The target is the recombination protein NinB from Bacteroidales, or possibly one domain of it: MKDFRITTPKDKEAVKAYLDRLPDGKRYDVVVKLHREKRTLSQNNLFHLWCSCIADETGEDKARIKILLKEMFLGYKEYGLFGHKTFSLPSTSALDTKQMSEFMNKVQVWASAEMGILLPVPEDEFFYQFEEQYKNRI

The starting design is a minibinder of 85 residues: DRKRKIFARLLVFYVRFINEYAKDTEDEETKEKYLNVLKSAAKEIIEVLSELEDEEDYERFMEEAREIFDEFGAKEEFEKRAAEQ

A model of the two together, with the target as the first chain:
């Protein structure tokens, strides 16, 4: 399997050249995807700990809290598929590292300023106490 | 209990955020989608507020919700749902 990553026009020309060298009379599958940087697992784990905390503070279901936070700080997004518009709530797994950091910062600032809920990060001195309190919450 | 009050506060902020999204969009179709989200939220807010034991908290949060739905142009629908409780 041959993989390319197109960052520059020169990369695009390399892909064209490769395709031109493929033998005639063979069947090939070509897949083109928009490149996305992988998120670190620590961001995802931290966000779920925060959702567990907010769920506990509100008496609500953790999955519900996650949905509400996404609606508040990401919003619904428009997608065009085959000439049709759709509006859907983005998956947090589809966010890149920067997008996820921005989203989580909005949640943290709002929780502290407006809800009185402290959502710590791993660098905070009391983070391990927080993690122990919520890591086993479903 | 106190957890229901905290959730009621979250829901008031939730409606405020959705209202701001609706106000910031120029696309009428997108605005209509947010309007439908707010209509669904009105039912949930009223249900949660009706569960509050403290009448002062109920009145405070209900007034905040009314102000948001009034600004949004949906006060009559909110009041209708509130009367159903």
């Amino acid at each position: 399997m041959k993989d390319f990553r197109i960052t520059t026009p020169k990369d695009k020309e390399a892909v064209k050249a490769y395709l031109d060298r493929l033998p005639d009379g063979k069947r090939y599958d070509v897949v083109v995807k928009l490149h996305r940087e992988k998120r670190t697992l620590s961001q995802n784990n931290l966000f779920h700990l925060w959702c567990s905390c907010i769920a506990d503070e509100t008496g609500e279901d953790k999955a519900r809290i996650k949905i509400l936070l996404k609606e508040m700080f990401l919003g619904y997004k428009e997608y065009g598929l085959f000439g049709h518009k759709t509006f859907s709530l983005p998956s947090t797994s589809a966010l890149d590292t920067k997008q996820m950091s921005e989203f989580m910062n909005k949640v943290q600032v709002w929780a502290s300023a407006e809800m009185g809920i402290l959502l710590p990060v791993p660098e905070d001195e009391f983070f391990y106490q927080f993690e122990e309190q919520y890591k086993n919450r479903i | 209990d106190r957890k229901r009050k905290i959730f009621a506060r979250l829901l008031v902020f939730y409606v405020r955020f959705i209202n701001e999204y609706a106000k910031d969009t120029e696309d009428e179709e997108t605005k209509e989608k947010y309007l439908n989200v707010l209509k669904s939220a009105a039912k949930e807010i009223i249900e949660v507020l009706s569960e509050l034991e403290d009448e002062e908290d109920y009145e405070r949060f209900m007034e905040e919700a009314r102000e948001i739905f009034d600004e949004f142009g949906a006060k009559e629908e909110f009041e209708k749902r509130a009367a159903e409780q």

The site on the target is largely helical. It combines nonpolar side chains (Leu68, Met72, Phe73, Trp110, Met115) with charged ones (Asp56, Glu57, Glu60, Arg64, Glu71, Glu114), and extends to Tyr76 in a loop and Glu78 and Phe87 in strands. The binder meets it with helices 1 and 2.

Every structure and every verdict on binding here comes from computation, with nothing measured. Each design carries one mutation and is compared with the baseline, the best design up to that point.

What happens with histidine in place of Ala41? This alanine, on the binder's helix 2, has no lasting contact with the target.

Prediction: The modelled interface improves, and His41 joins the baseline. The histidine only grazes the target's Arg64 and Glu71, while binder Val37 gains contact with target Tyr76. A longer, polar side chain may suit these charged neighbours, which alanine is too short to reach.

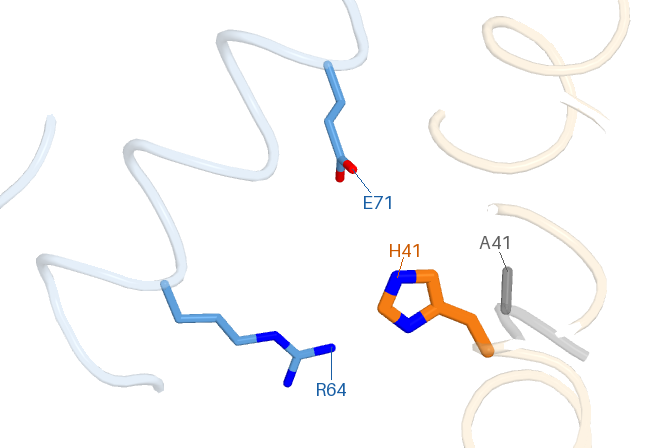
Histidine (orange) in place of binder Ala41 (gray), with the target's Arg64 and Glu71 (blue). Dashes in these pictures mark polar contacts in a single prediction; the description keeps to bonds found in a majority of the models.

Phe7, on the binder's helix 1, lies against the target's Thr58, Glu60 and Leu68. What does aspartate in its place do?

Prediction: The modelled interface deteriorates sharply, and the mutation is dropped. The binder can no longer be placed reliably, so its new contacts are unknown. The likely cause is the loss of a large nonpolar surface, together with a negative charge arriving near the target's Glu60.

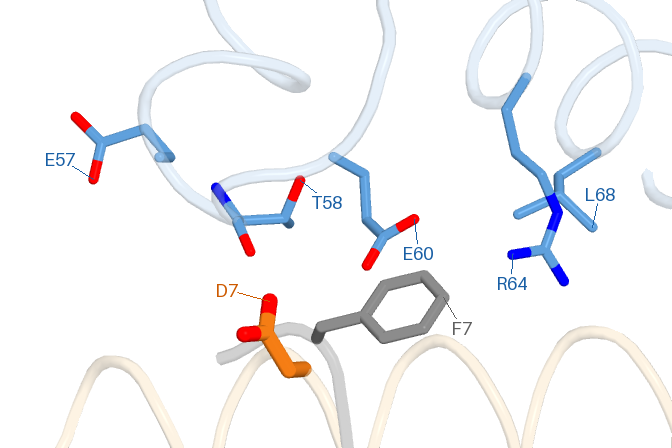
Aspartate in place of Phe7, overlaid on the baseline's pose, with target Thr58, Glu60 and Leu68.

Tyr14, on the binder's helix 1, touches the target's Leu68, Glu71 and Met72 and hydrogen-bonds to Glu71. How does valine in its place fare?

Prediction: The modelled interface improves, so the baseline now carries Val14 as well as His41. Valine keeps the same neighbours without the hydrogen bond. Binder Leu10 and Leu11 gain contact with target Leu68, and binder Lys33 forms a salt bridge with target Glu78. In exchange, binder Leu10, Ile18 and Glu29 lose target Met115, Glu71 and Phe87, respectively. The smaller side chain probably lets helix 1 settle more snugly around Leu68.

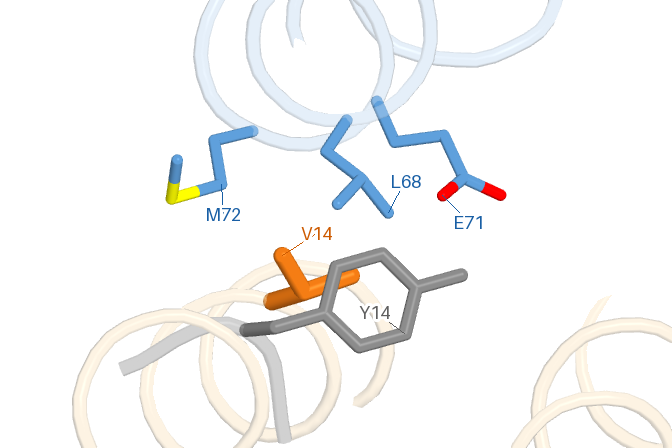
Valine in place of Tyr14, with target Leu68, Glu71 and Met72.

What follows from glycine in place of Lys33? This lysine, on the binder's helix 2, pairs with the target's Glu78 and rests against Phe87.

Prediction: The modelled interface is essentially unchanged, and the baseline keeps lysine. Glycine has no side chain to form the salt bridge and only brushes Phe87, which suggests that this ion pair contributes little.

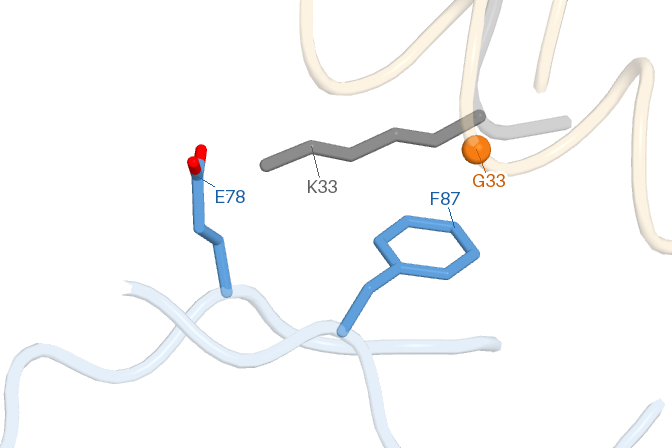
Glycine in place of Lys33, with target Glu78 and Phe87.

Ile6, early in the binder's helix 1, touches the target's Glu57 and Thr58. What about leucine in its place?

Prediction: The modelled interface holds steady, and Ile6 stays. Leucine keeps Glu57 but trades Thr58 for the target's Met115, which also gains binder Leu10 and loses binder Phe13. The two isomers seem to distribute similar nonpolar contact in different ways.

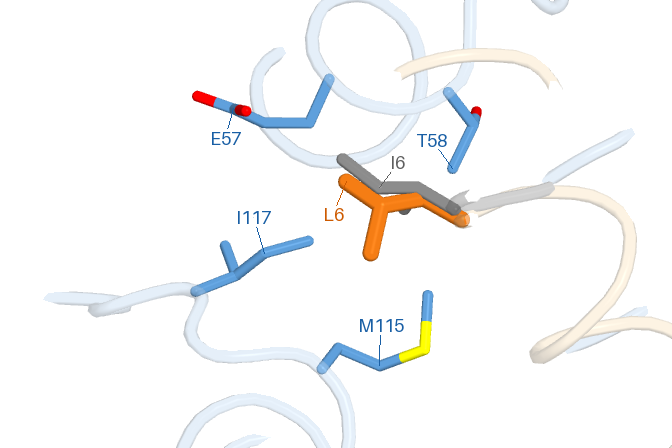
Leucine in place of Ile6, with target Glu57, Thr58 and Met115.

Lys3, on the binder's helix 1, forms a salt bridge with the target's Asp56, hydrogen-bonds to its backbone, and touches Glu57, Thr58 and Gly59. How does arginine in its place compare?

Prediction: Little changes in the modelled interface, so lysine remains. Arginine preserves both bonds to Asp56 and, of the other contacts, only Thr58. The two long, positive side chains appear interchangeable here.

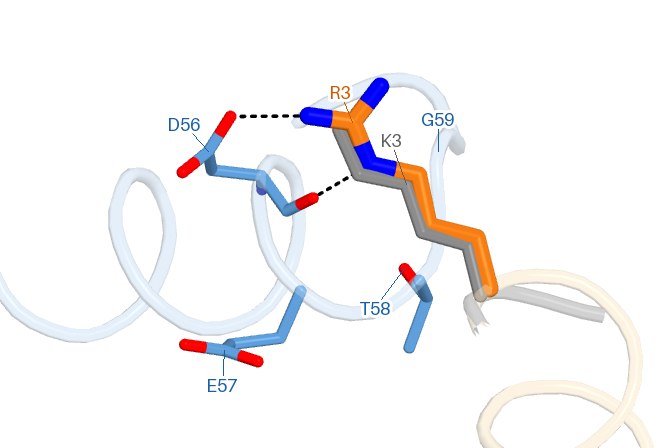
Arginine in place of Lys3, with target Asp56 through Gly59.

What is the effect of threonine in place of Tyr21? On the binder's helix 1, this tyrosine lies against the target's Met72 and Gly75 and hydrogen-bonds to the backbone of Met72.

Prediction: The modelled interface comes out about even, and the baseline is kept. The short threonine makes no consistent contact with the target, so the tyrosine's interactions appear dispensable while the rest of the helix is intact.

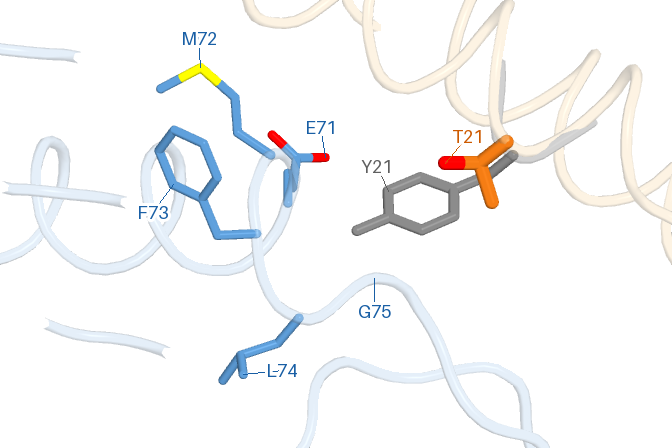
Threonine in place of Tyr21, with target Met72 and Gly75.

Binder Lys33 still pairs with the target's Glu78 and touches Phe87. What does methionine in its place bring?

Prediction: There is no real change in the modelled interface, and methionine is not adopted. It gives up the salt bridge and lies against the target's Tyr76 and Phe87. Binder Asp27 forms a salt bridge with target Lys85, which binder Glu29 also touches, while binder Val14 and Tyr34 lose target Glu71 and Phe87, respectively. Methionine suits aromatic neighbours, but as with glycine, this position seems to matter little.

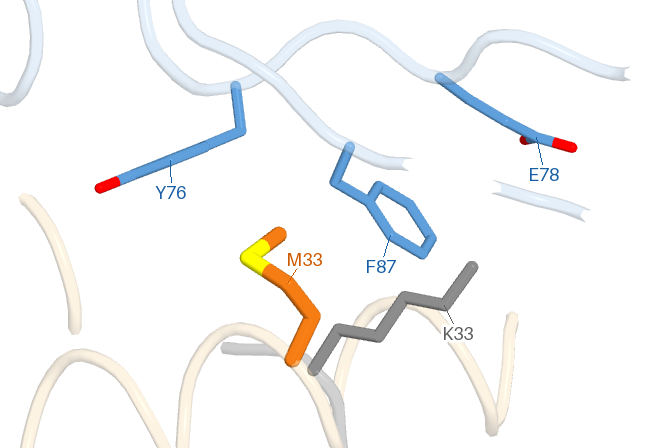
Methionine in place of Lys33, with target Tyr76, Glu78 and Phe87.

Leu10, on the binder's helix 1, sits against the target's Leu68 and Trp110. What happens with methionine in its place?

Prediction: The modelled interface stays level, and leucine is retained. Methionine keeps both partners and also reaches the target's Ile65, Leu69, Met72 and Met115. Its flexible, nonpolar chain seems to fit this hydrophobic pocket, though the wider reach brings no clear benefit.

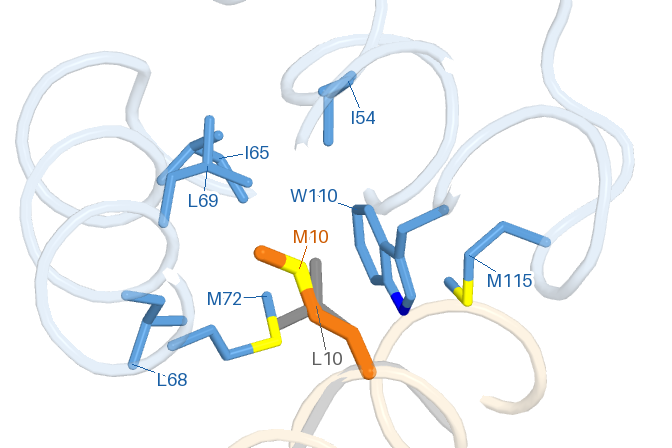
Methionine in place of Leu10, with target Ile65, Leu68, Leu69, Met72, Trp110 and Met115.

How does the binder respond to phenylalanine in place of Tyr34? This helix 2 tyrosine touches the target's Tyr76 and Phe87 and hydrogen-bonds to the backbone of Tyr76.

Prediction: The modelled interface is much as before, so Tyr34 stays. Without the hydroxyl, the ring keeps only its contact with Phe87. The hydrogen bond probably gains little over the bonds that the same groups could make with water.

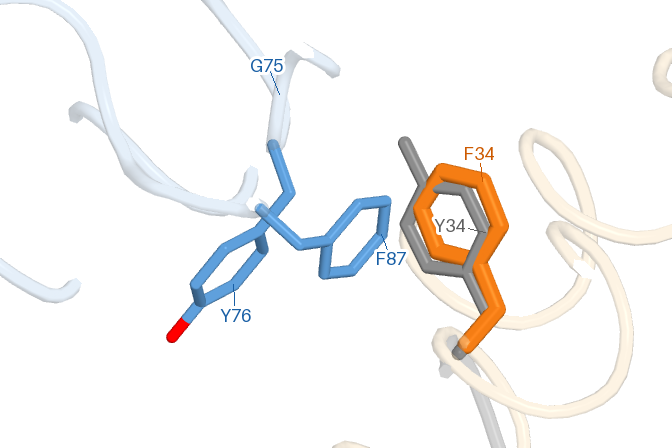
Phenylalanine in place of Tyr34, with target Tyr76 and Phe87.

Binder Lys3 bonds to the side chain and backbone of the target's Asp56 and touches Glu57, Thr58 and Gly59. What does glutamate in its place do?

Prediction: The charge reversal leaves the modelled interface about the same, and it is not carried forward. Glutamate loses the bonds to Asp56 and the contact with Glu57 but still touches Thr58 and Gly59. Since lysine, arginine and glutamate fare alike, charge seems unimportant here, perhaps because the end of the helix is open to water.

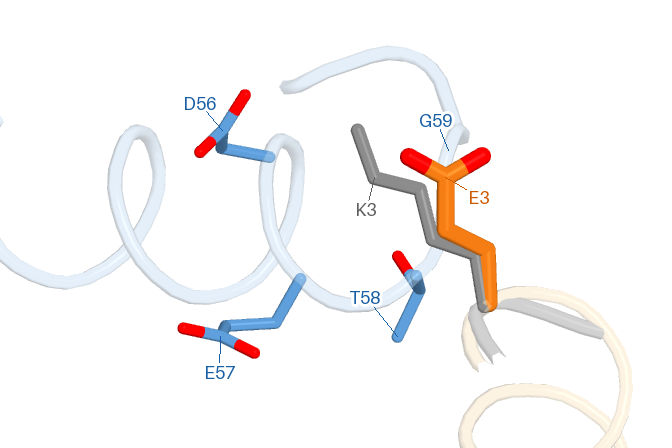
Glutamate in place of Lys3, with target Asp56 through Gly59.

What about arginine in place of Lys33, the binder residue that pairs with the target's Glu78 and rests on Phe87?

Prediction: The modelled interface neither improves nor deteriorates appreciably, and the baseline stands. Arginine touches Phe87 but, although positive, forms no salt bridge with Glu78. Like glycine and methionine, it suggests that the bridge is optional.

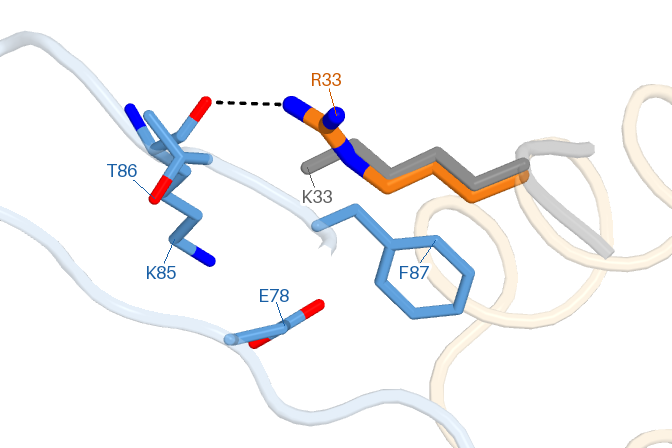
Arginine in place of Lys33, with target Glu78 and Phe87.

Binder Val14 touches the target's Leu68, Glu71 and Met72. How does isoleucine in its place fare?

Prediction: The modelled interface deteriorates, so valine stays. Isoleucine keeps Leu68 and Met72 but loses Glu71, and binder Leu11 comes away from target Leu68. Valine has now outperformed both tyrosine and isoleucine, which suggests a tight space where even one extra carbon can hold helix 1 off the target.

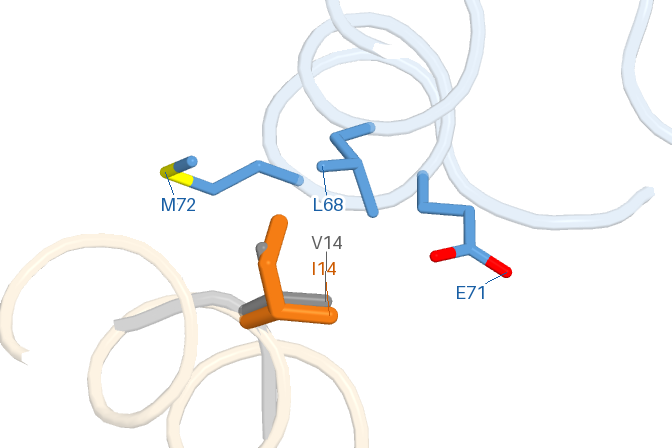
Isoleucine in place of Val14, with target Leu68, Glu71 and Met72.

What results from tyrosine in place of Leu10, the binder residue lying against the target's Leu68 and Trp110?

Prediction: With tyrosine the modelled interface deteriorates, and Leu10 is kept. The ring touches the same target residues that methionine does, and the tyrosine hydrogen-bonds to the backbone of Ile65 and Leu69. The contacts alone do not explain the loss. A rigid ring with a polar tip may crowd a pocket that accepts the more adaptable leucine and methionine.

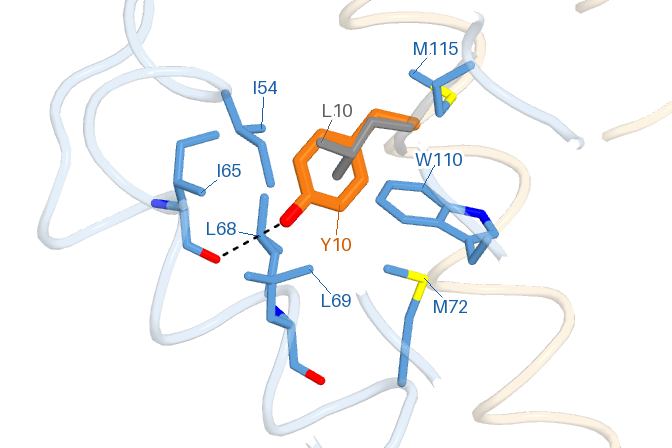
Tyrosine in place of Leu10, with target Ile65, Leu68, Leu69, Met72, Trp110 and Met115.

Glu44, on the binder's helix 2, forms a salt bridge with the target's Arg64 but also lies near the like charge of Glu60. What does phenylalanine in its place do?

Prediction: No clear difference appears in the modelled interface, and glutamate remains. The ring rests against Arg64. Losing the salt bridge may be offset by this contact and by relief from the repulsion with Glu60.

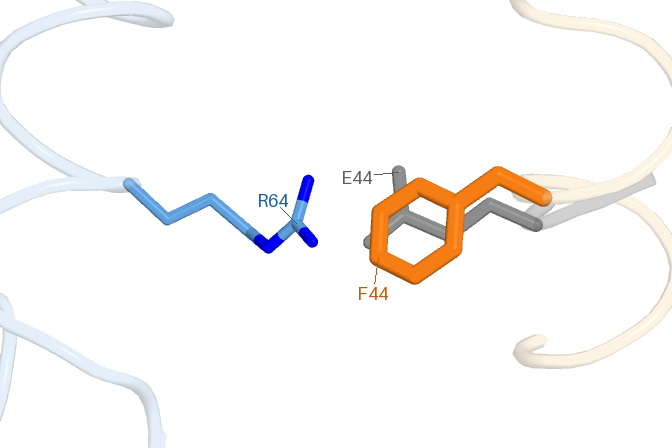
Phenylalanine in place of Glu44, with target Arg64.

Phe13, on the binder's helix 1, touches the target's Trp110, Glu114 and Met115. What happens with serine in its place?

Prediction: The modelled interface holds its level, and the baseline keeps phenylalanine. Serine touches only Trp110. Binder Ile6 picks up target Met115, binder Arg9 shifts its packing from Met115 to Glu114, and binder Lys3 loses its salt bridge with target Asp56. The ring appears dispensable, possibly because its neighbours adjust.

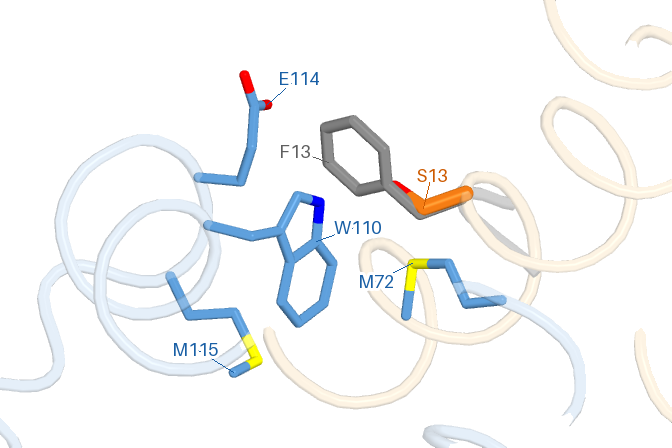
Serine in place of Phe13, with target Trp110, Glu114 and Met115.

How does glutamine in place of Phe13 fare, given that this binder ring lies against the target's Trp110, Glu114 and Met115?

Prediction: Again the modelled interface hardly moves, and the mutation is set aside. Glutamine trades the ring's packing for a hydrogen bond to Trp110, and binder Leu10 gains target Met72. Tolerance of both serine and glutamine suggests that this position lies at the rim of the hydrophobic patch.

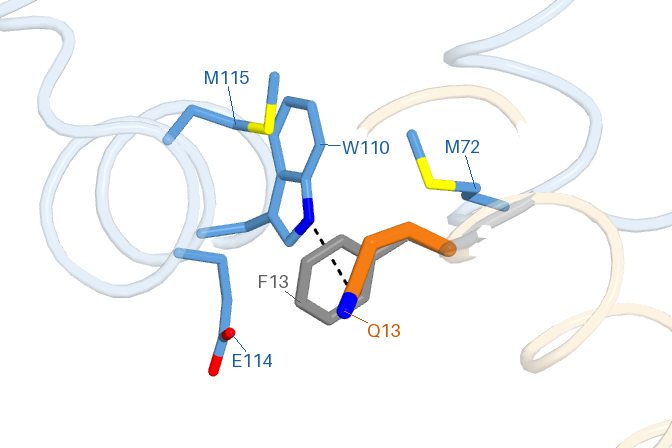
Glutamine in place of Phe13, with target Met72, Trp110, Glu114 and Met115.

Arg4, on the binder's helix 1, forms a salt bridge with the target's Glu60. What is the effect of leucine in its place?

Prediction: The modelled interface is comparable to the baseline's, so arginine stays. Leucine has no persistent contact with the target, while binder Leu10 gains target Met72. This ion pair probably adds little, as is common where water competes for the charges.

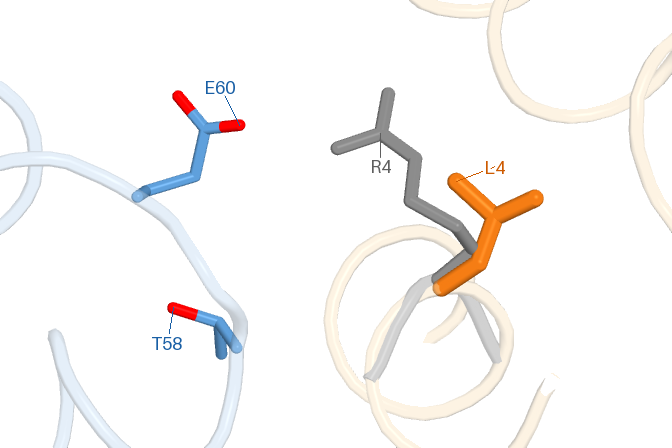
Leucine in place of Arg4, with target Thr58 and Glu60.

What about lysine in place of Arg9? On the binder's helix 1, this arginine hydrogen-bonds to the backbone of the target's Glu114 and touches Met115.

Prediction: The modelled interface is effectively the same, and Arg9 is retained. Lysine reproduces both interactions, presumably because it too offers a long chain ending in a hydrogen-bond donor.

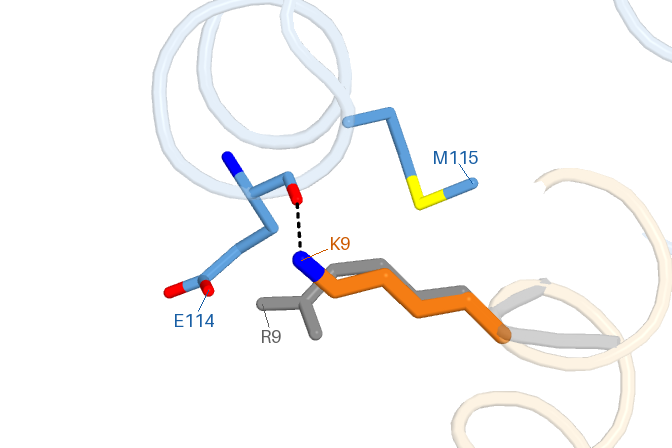
Lysine in place of Arg9, with target Glu114 and Met115.

The best design overall has valine in place of Tyr14 and histidine in place of Ala41. Its modelled interface improves on that of the start and is predicted with confidence. Its sequence is: DRKRKIFARLLVFVVRFINEYAKDTEDEETKEKYLNVLKSHAKEIIEVLSELEDEEDYERFMEEAREIFDEFGAKEEFEKRAAEQ

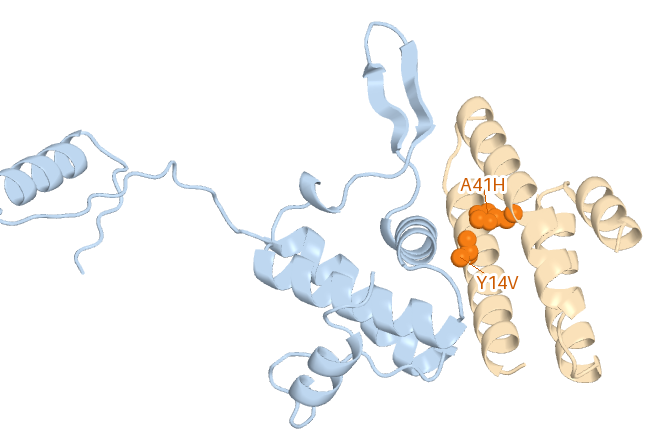
The whole final complex, with the target in pale blue, the binder in pale orange and the side chains of Val14 and His41 as orange spheres.

The predictions favor a binder whose helix 1 fits closely against the target's nonpolar surface around Leu68, Met72 and Trp110, with binder positions 7, 10 and 14 carrying the interface. Position 7 does well with a large nonpolar side chain, phenylalanine, although only aspartate is tested against it. Position 10 suits leucine or methionine, and position 14 the compact valine. On helix 2, histidine is preferred to alanine at position 41, and in the final model it hydrogen-bonds to the target's Glu71. Binder Leu11, Phe17 and Val37 also touch the target, but their importance is untested.

Binder positions 3, 4, 6, 9, 13, 21, 33, 34 and 44 accept the mutations tried, one at a time, even where a salt bridge or hydrogen bond is lost. The choices to avoid are aspartate at position 7, tyrosine at position 10, and bulkier residues such as isoleucine or tyrosine at position 14. On this target, the predictions reward nonpolar side chains of suitable size more than a longer list of contacts.